# Fitting a nanobody to a DUF4160 domain-containing protein

A lysine projects from a helix of the target, a DUF4160 domain-containing protein, into a cluster of aromatic and polar nanobody side chains. The site around it takes in a neighbouring strand and the target's C-terminal tail. All structures and binding effects described here were computed, and none was measured.

Target sequence, possibly one domain of the protein: MPKIFEYLGIVIFFYSNEHEPIHVHAKKGEFQSKAEFGIRNGEITEIKIKNISGASPLKGKELKNFEIFLEKYAEKIVEKWVNYFVYHKDVEFEKITKKLK

Starting nanobody: EVQLVESGGGLVQAGGSLRLSCAASGFTVSSYSMYWYRQAPGKEREWVAAIFPKGGTLYADSVKGRFTISRDNSKNTVYLQMNSLKPEDTAVYYCNVFEPGDYDDDEEYWGQGTQVTVSS

Co-folded model of the target and the binder:
Amino acid sequence: MPKIFEYLGIVIFFYSNEHEPIHVHAKKGEFQSKAEFGIRNGEITEIKIKNISGASPLKGKELKNFEIFLEKYAEKIVEKWVNYFVYHKDVEFEKITKKLK
Amino acid sequence: EVQLVESGGGLVQAGGSLRLSCAASGFTVSSYSMYWYRQAPGKEREWVAAIFPKGGTLYADSVKGRFTISRDNSKNTVYLQMNSLKPEDTAVYYCNVFEPGDYDDDEEYWGQGTQVTVSS
């Protein structure tokens, strides 16, 4: 399960699944949430943030930072997902050290 | 000074609709990430929706497809259109603005909230 980004201590990674839409997990400490991407005609049409059963979700500032990251990086996340799961390519881990606005 | 004033709450029957407004002053709503949160009695405040400077939106799974966040830049106001309301949507709804600081001085402001009550 590759890590693909880290932003403000939030680790973004792919998780194995068999029938879910394109998604990523975000983890900081014991807290974890996921984001699902709706795709139509090659474009992202929606992003949903969901809880993970058995895990405490991201909250407060950590959730806000994850939401800002998603808004800026959704297309890159989907590109890495396609490269990894469809083209079976290794994907680069990127640490984002500057606060996104 | 930054102020956020929510309005549009009230009592509505299940299945009904309400539109909440958040009138902002002291900043331009299109320049910042704007949020709706809600808090039911005895519960933690929970995130509902976000709208970003470029117009992108995100929703909590529990409201996706029923609620729509939007804004009118000419009125410096953010909206939450709530359709197909359920009793579990009963809460005080809060408007929120958040600006990440370059270092550790993030800025965040909250409105006073508006009550939404959904009767069965």

Numbering is sequential along each chain and follows no antibody scheme. The lysine, target K64, was surrounded by nanobody Y35, Y37, N96, F98 and E108. All mutations were in the nanobody, and each mutant was built from and compared with the running best, initially the starting design.

## F to H at position 52

Changing F to H at position 52 made the modelled interaction much weaker. In CDR2, F52 had rested against E67, I68 and E71 of the target helix. The mutant could not be placed reliably, so its contacts are unknown, but the more polar histidine probably made a poor cover for this surface. F52 stayed.

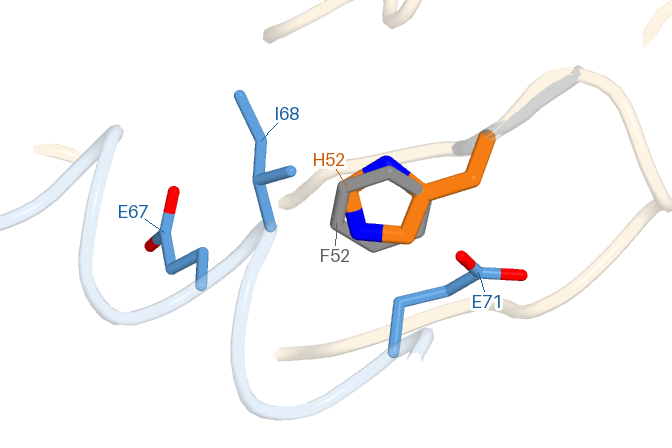
F to H at position 52, overlaid on the earlier pose near target E67, I68 and E71, with the old side chain gray, the new one orange and target residues blue. Dashes in these pictures mark polar contacts in a single prediction; a bond that most other predictions lack is treated as absent in the text.

## P to V at position 100

The mutation of P to V at position 100 was predicted to stabilize the complex. In CDR3, proline had touched target I68, whereas valine lay against K99 and K101 in the tail. Removing the proline ring may have freed the loop to meet the hydrocarbon stems of these lysines. Although the nanobody's own K64 lost its salt bridge to target E46, this mutant became the running best.

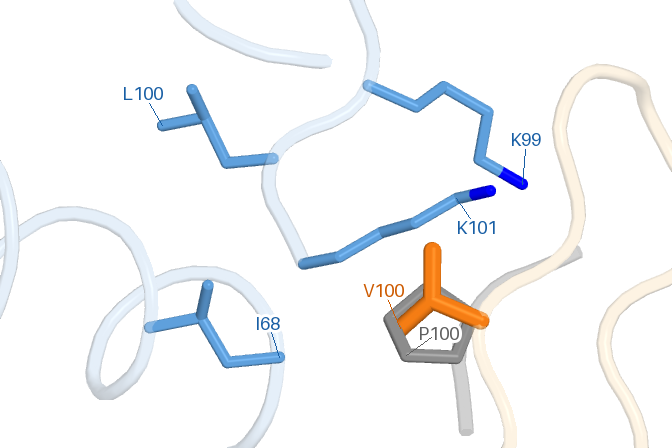
P to V at position 100, with target I68, K99, L100 and K101.

## Y to R at position 103

Replacing Y with R at position 103 had a neutral predicted effect. Both residues hydrogen-bonded to target K99 through the CDR3 backbone, which needs no particular side chain. Y103 was retained.

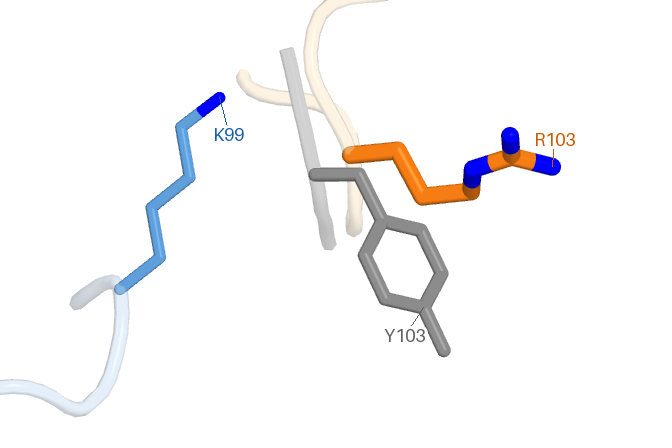
Y to R at position 103, beside target K99.

## S to R at position 33 and L to I at position 58

Together, S to R at position 33 and L to I at position 58 strengthened the modelled interaction. The CDR1 serine had only grazed target I68. Arginine lay along it, formed a salt bridge with E71 and hydrogen-bonded to the backbone of K101, although it also approached the like-charged K72.

In CDR2, I58 kept leucine's contact with target I47 and exchanged E67 for I49 and L70, while nanobody Y59 gained a backbone hydrogen bond to I47. This mutant alone could not apportion the credit, and both mutations were carried forward.

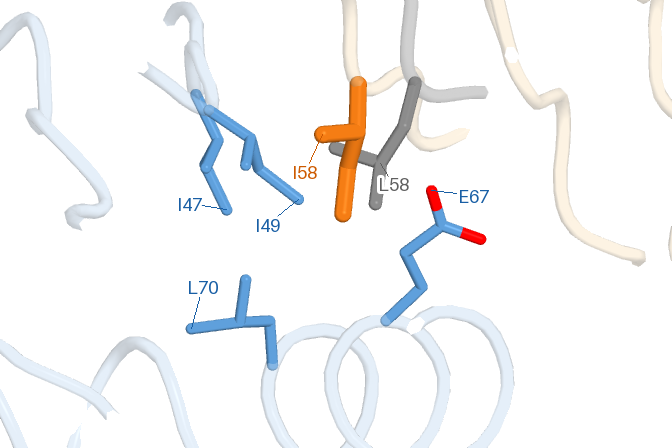
L to I at position 58, with target I47, I49, E67 and L70.

## G to L at position 56

For G to L at position 56, the predicted effect was positive. Glycine had made no lasting contact, but leucine reached target T45, E46 and I47 on the strand and E71 on the helix. The adjacent nanobody T57 gained backbone hydrogen bonds to T45 and I47.

Leucine probably helped seat CDR2 along the strand like an additional strand of a sheet. That apparently outweighed losses elsewhere, including the salt bridge from nanobody E44 to target K59. L56 joined the running best.

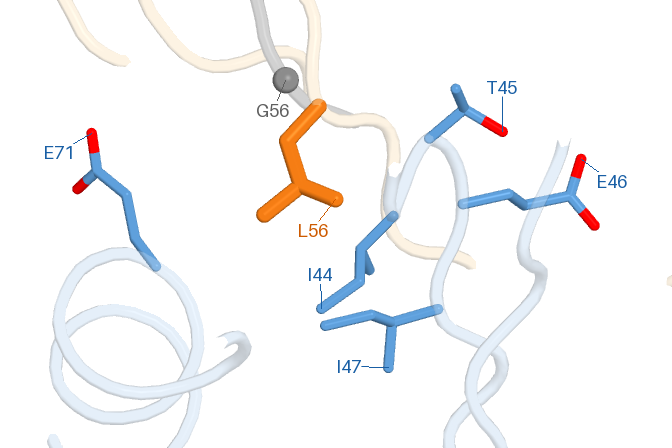
G to L at position 56, with target I44 through I47 and E71.

## Y to F at position 59, F to I at 98 and Y to D at 103

Combining Y to F at position 59, F to I at position 98 and Y to D at position 103 left the modelled interaction about as strong. F59 preserved tyrosine's contact with target E46 and its backbone bonds to I47 and I49, and D103 kept the backbone bond to K99. In CDR3, I98 only brushed target K64, where phenylalanine had covered both K64 and I68. None was adopted.

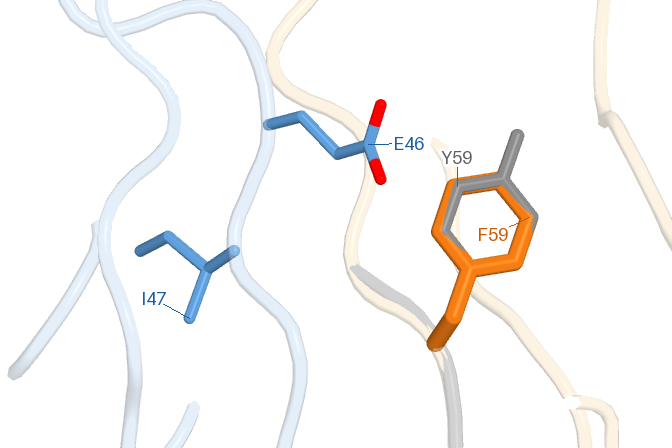
Y to F at position 59, with target E46 and I47.

## L to E at position 56

Changing L to E at position 56 was predicted to destabilize the complex greatly. Glutamate gave up leucine's broad contact and merely skimmed target I44 and T45, and nanobody T57 lost one hydrogen bond to the T45 backbone. A carboxylate is costly to bury and was probably also repelled by target E46 and E71. L56 remained.

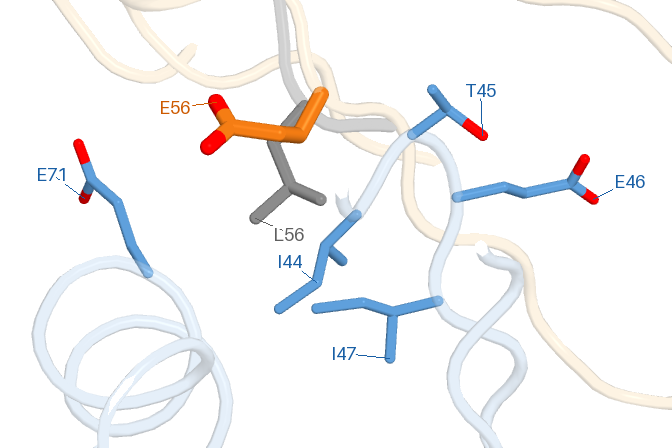
L to E at position 56, with target I44 through I47 and E71.

## Y to T at position 59, D to A at 102 and Y to K at 103

With Y to T at position 59, D to A at position 102 and Y to K at position 103, the modelled interaction became weaker. T59 kept the backbone pairing but no longer leaned on target E46. A102 lost the salt bridge to K101, and K103 lost the backbone bond to K99. Since both strand and tail contacts suffered, no single mutation could be blamed. All were discarded.

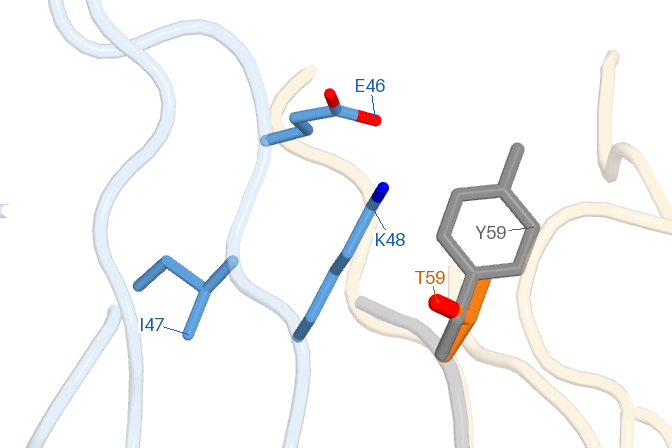
Y to T at position 59, with target E46, I47 and K48.

## F to I at position 98

On its own, F to I at position 98 had little predicted effect. The smaller side chain again withdrew from target I68 and scarcely met K64. Meanwhile, nanobody D104 replaced D106 as the salt-bridge partner of target K61. The ring's contacts seemed dispensable, but F98 stayed in the running best.

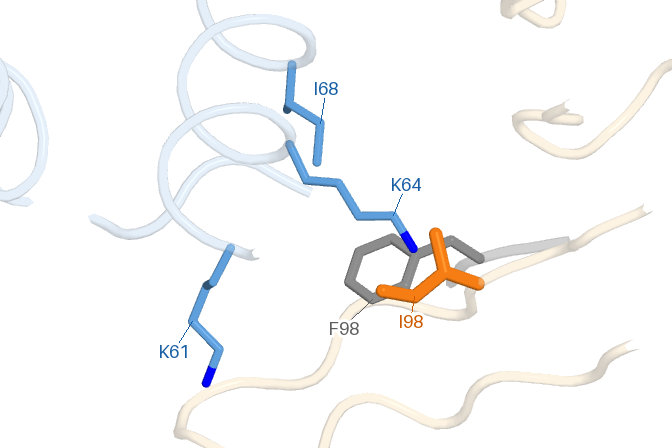
F to I at position 98, with target K61, K64 and I68.

## F to I at position 98 and Y to D at position 103

Pairing F to I at position 98 with Y to D at position 103 was predicted to leave stability essentially unchanged. I98 made only slight contact with target K64, and D103 preserved the backbone bond to K99. This time no new bridge replaced the one lost between nanobody D106 and target K61, suggesting that it contributed little. The pair was not kept.

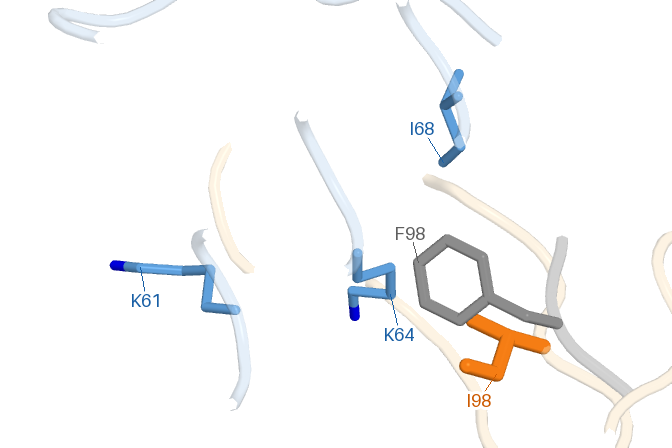
F to I at position 98 in the double mutant, with target K61, K64 and I68.

## F to I at position 52

The predicted effect of F to I at position 52 was neutral. Isoleucine held the contact with target E71 but lost E67, while nanobody L56 shifted its contact from E71 to I44. Set beside the histidine mutant, this suggested that nonpolar character mattered more than a ring. The running best was unchanged.

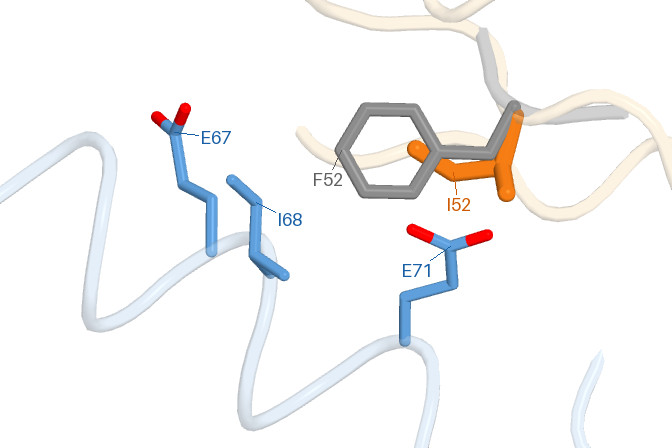
F to I at position 52, with target E67, I68 and E71.

## V to E at position 100

Mutating V to E at position 100 made no appreciable difference to the modelled interaction. Glutamate kept valine's contacts with target K99 and K101, reached I68, and formed salt bridges with K61 and K99. These additions did not explain the flat result, though exposed ion pairs often barely repay the cost of displacing water. V100 was retained.

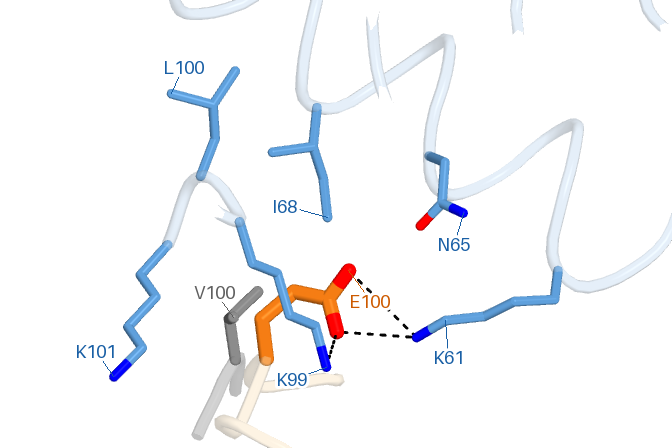
V to E at position 100, with target K61, I68, K99 and K101.

## Y to F at position 59

Alone, Y to F at position 59 was predicted neither to stabilize nor to destabilize the complex. The ring still met target E46, and the backbone still paired with I47 and I49, so the hydroxyl appeared unnecessary. The mutant was set aside.

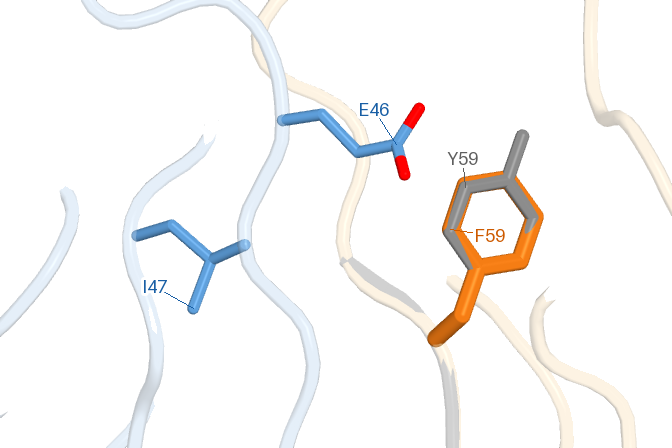
Y to F at position 59, beside target E46 and I47.

## Y to F at position 103

Changing Y to F at position 103 left the modelled interaction much as it was. As with arginine and aspartate, the backbone bond to target K99 survived the exchange of side chain. Y103 stayed.

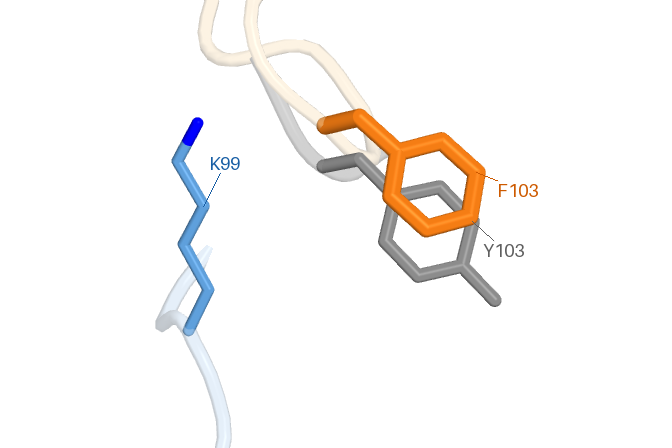
Y to F at position 103, beside target K99.

## R to S at position 33

Reverting R to S at position 33 had a negative predicted effect. Serine was too short to maintain arginine's contacts with target I68, E71 and K101. Neither relief from the nearby charge of K72 nor a renewed contact between nanobody F52 and I68 made up the loss. This isolated a contribution from R33, which was retained.

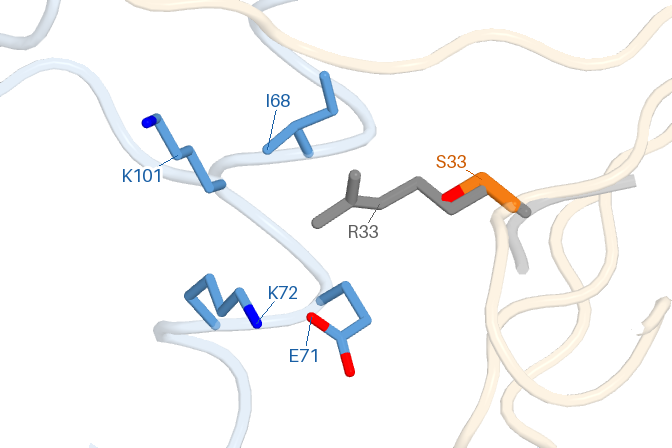
R to S at position 33, with target I68, E71, K72 and K101.

## F to M at position 52, I to L at 58 and Y to F at 59

The combination of F to M at position 52, I to L at position 58 and Y to F at position 59 made the modelled interaction stronger. M52 kept the contacts with target E67 and E71. L58 gave up I47 and I49, retained E67 and gained L70, while F59 behaved like tyrosine. Nanobody W47 also recovered a hydrogen bond to E67.

Because F59 alone had been neutral, the gain may have come from a better fit against the helix at positions 52 and 58, but neither mutation was isolated. All three entered the running best.

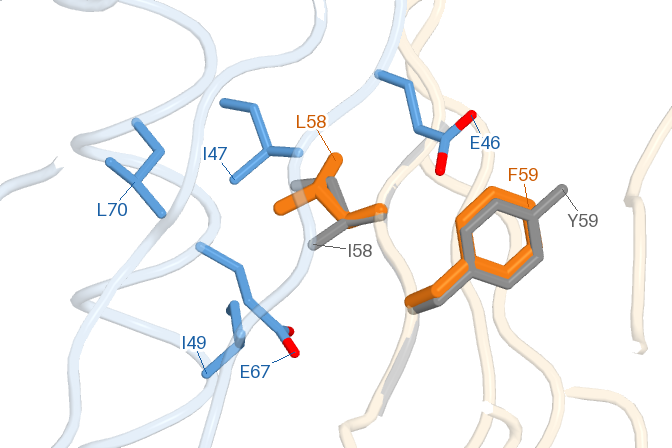
Y to F at position 59 and I to L at position 58, with target E46, I47, I49, E67 and L70.

## D to Q at position 102 and D to N at position 106

Introducing D to Q at position 102 and D to N at position 106 had a negligible predicted effect. Q102 lost the salt bridge to target K101 and hardly touched it. N106 traded bridges to K61 and K99 for a hydrogen bond to K99, and nanobody Y103 lost its backbone bond. These CDR3 charges therefore seemed to add little, although the running best kept them.

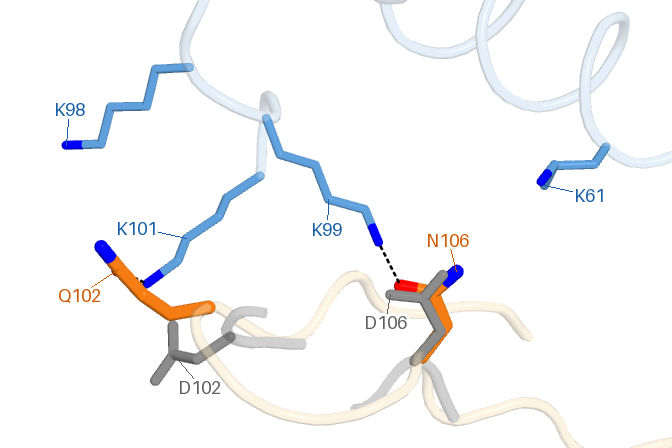
D to Q at position 102 and D to N at position 106, with target K61, K99 and K101.

## The final design and the target's preferences

The best design overall carried R33, M52, L56, F59 and V100, with position 58 back at its original leucine. Its modelled interaction was much stronger than that of the starting nanobody, and its interface was predicted with confidence.

Final nanobody: EVQLVESGGGLVQAGGSLRLSCAASGFTVSSYRMYWYRQAPGKEREWVAAIMPKGLTLFADSVKGRFTISRDNSKNTVYLQMNSLKPEDTAVYYCNVFEVGDYDDDEEYWGQGTQVTVSS

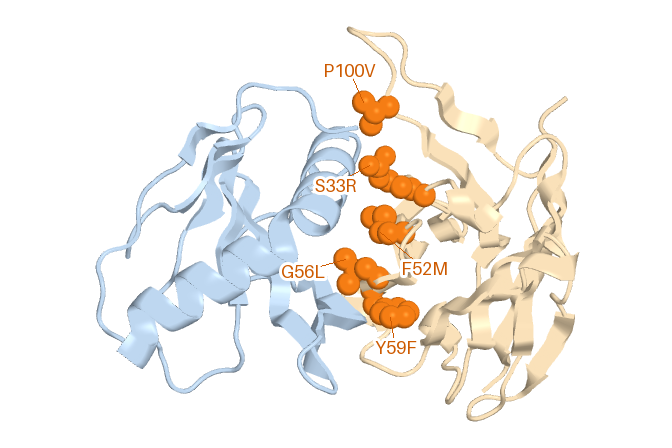
The final complex, with the target pale blue, the nanobody pale orange and side chains that differ from the start as orange spheres.

The predictions favored a CDR2 that paired its backbone with target T45, I47 and I49 through positions 57 and 59, with nonpolar side chains at 52, 56 and 58 and an aromatic ring at 59. They also favored arginine at 33, long enough to reach target E71 and the tail. Nanobody W47 and the residues Y35, Y37, N96 and E108 around target K64 remained in the interface but were never varied.

CDR3 was more permissive. Valine at 100 was preferred to proline, and glutamate served about as well. Positions 98 and 103 tolerated several changes, and salt bridges from this loop offered little predicted gain. The substitutions to avoid were above all histidine at 52 and glutamate at 56, followed by serine at 33 and the combination of T59, A102 and K103.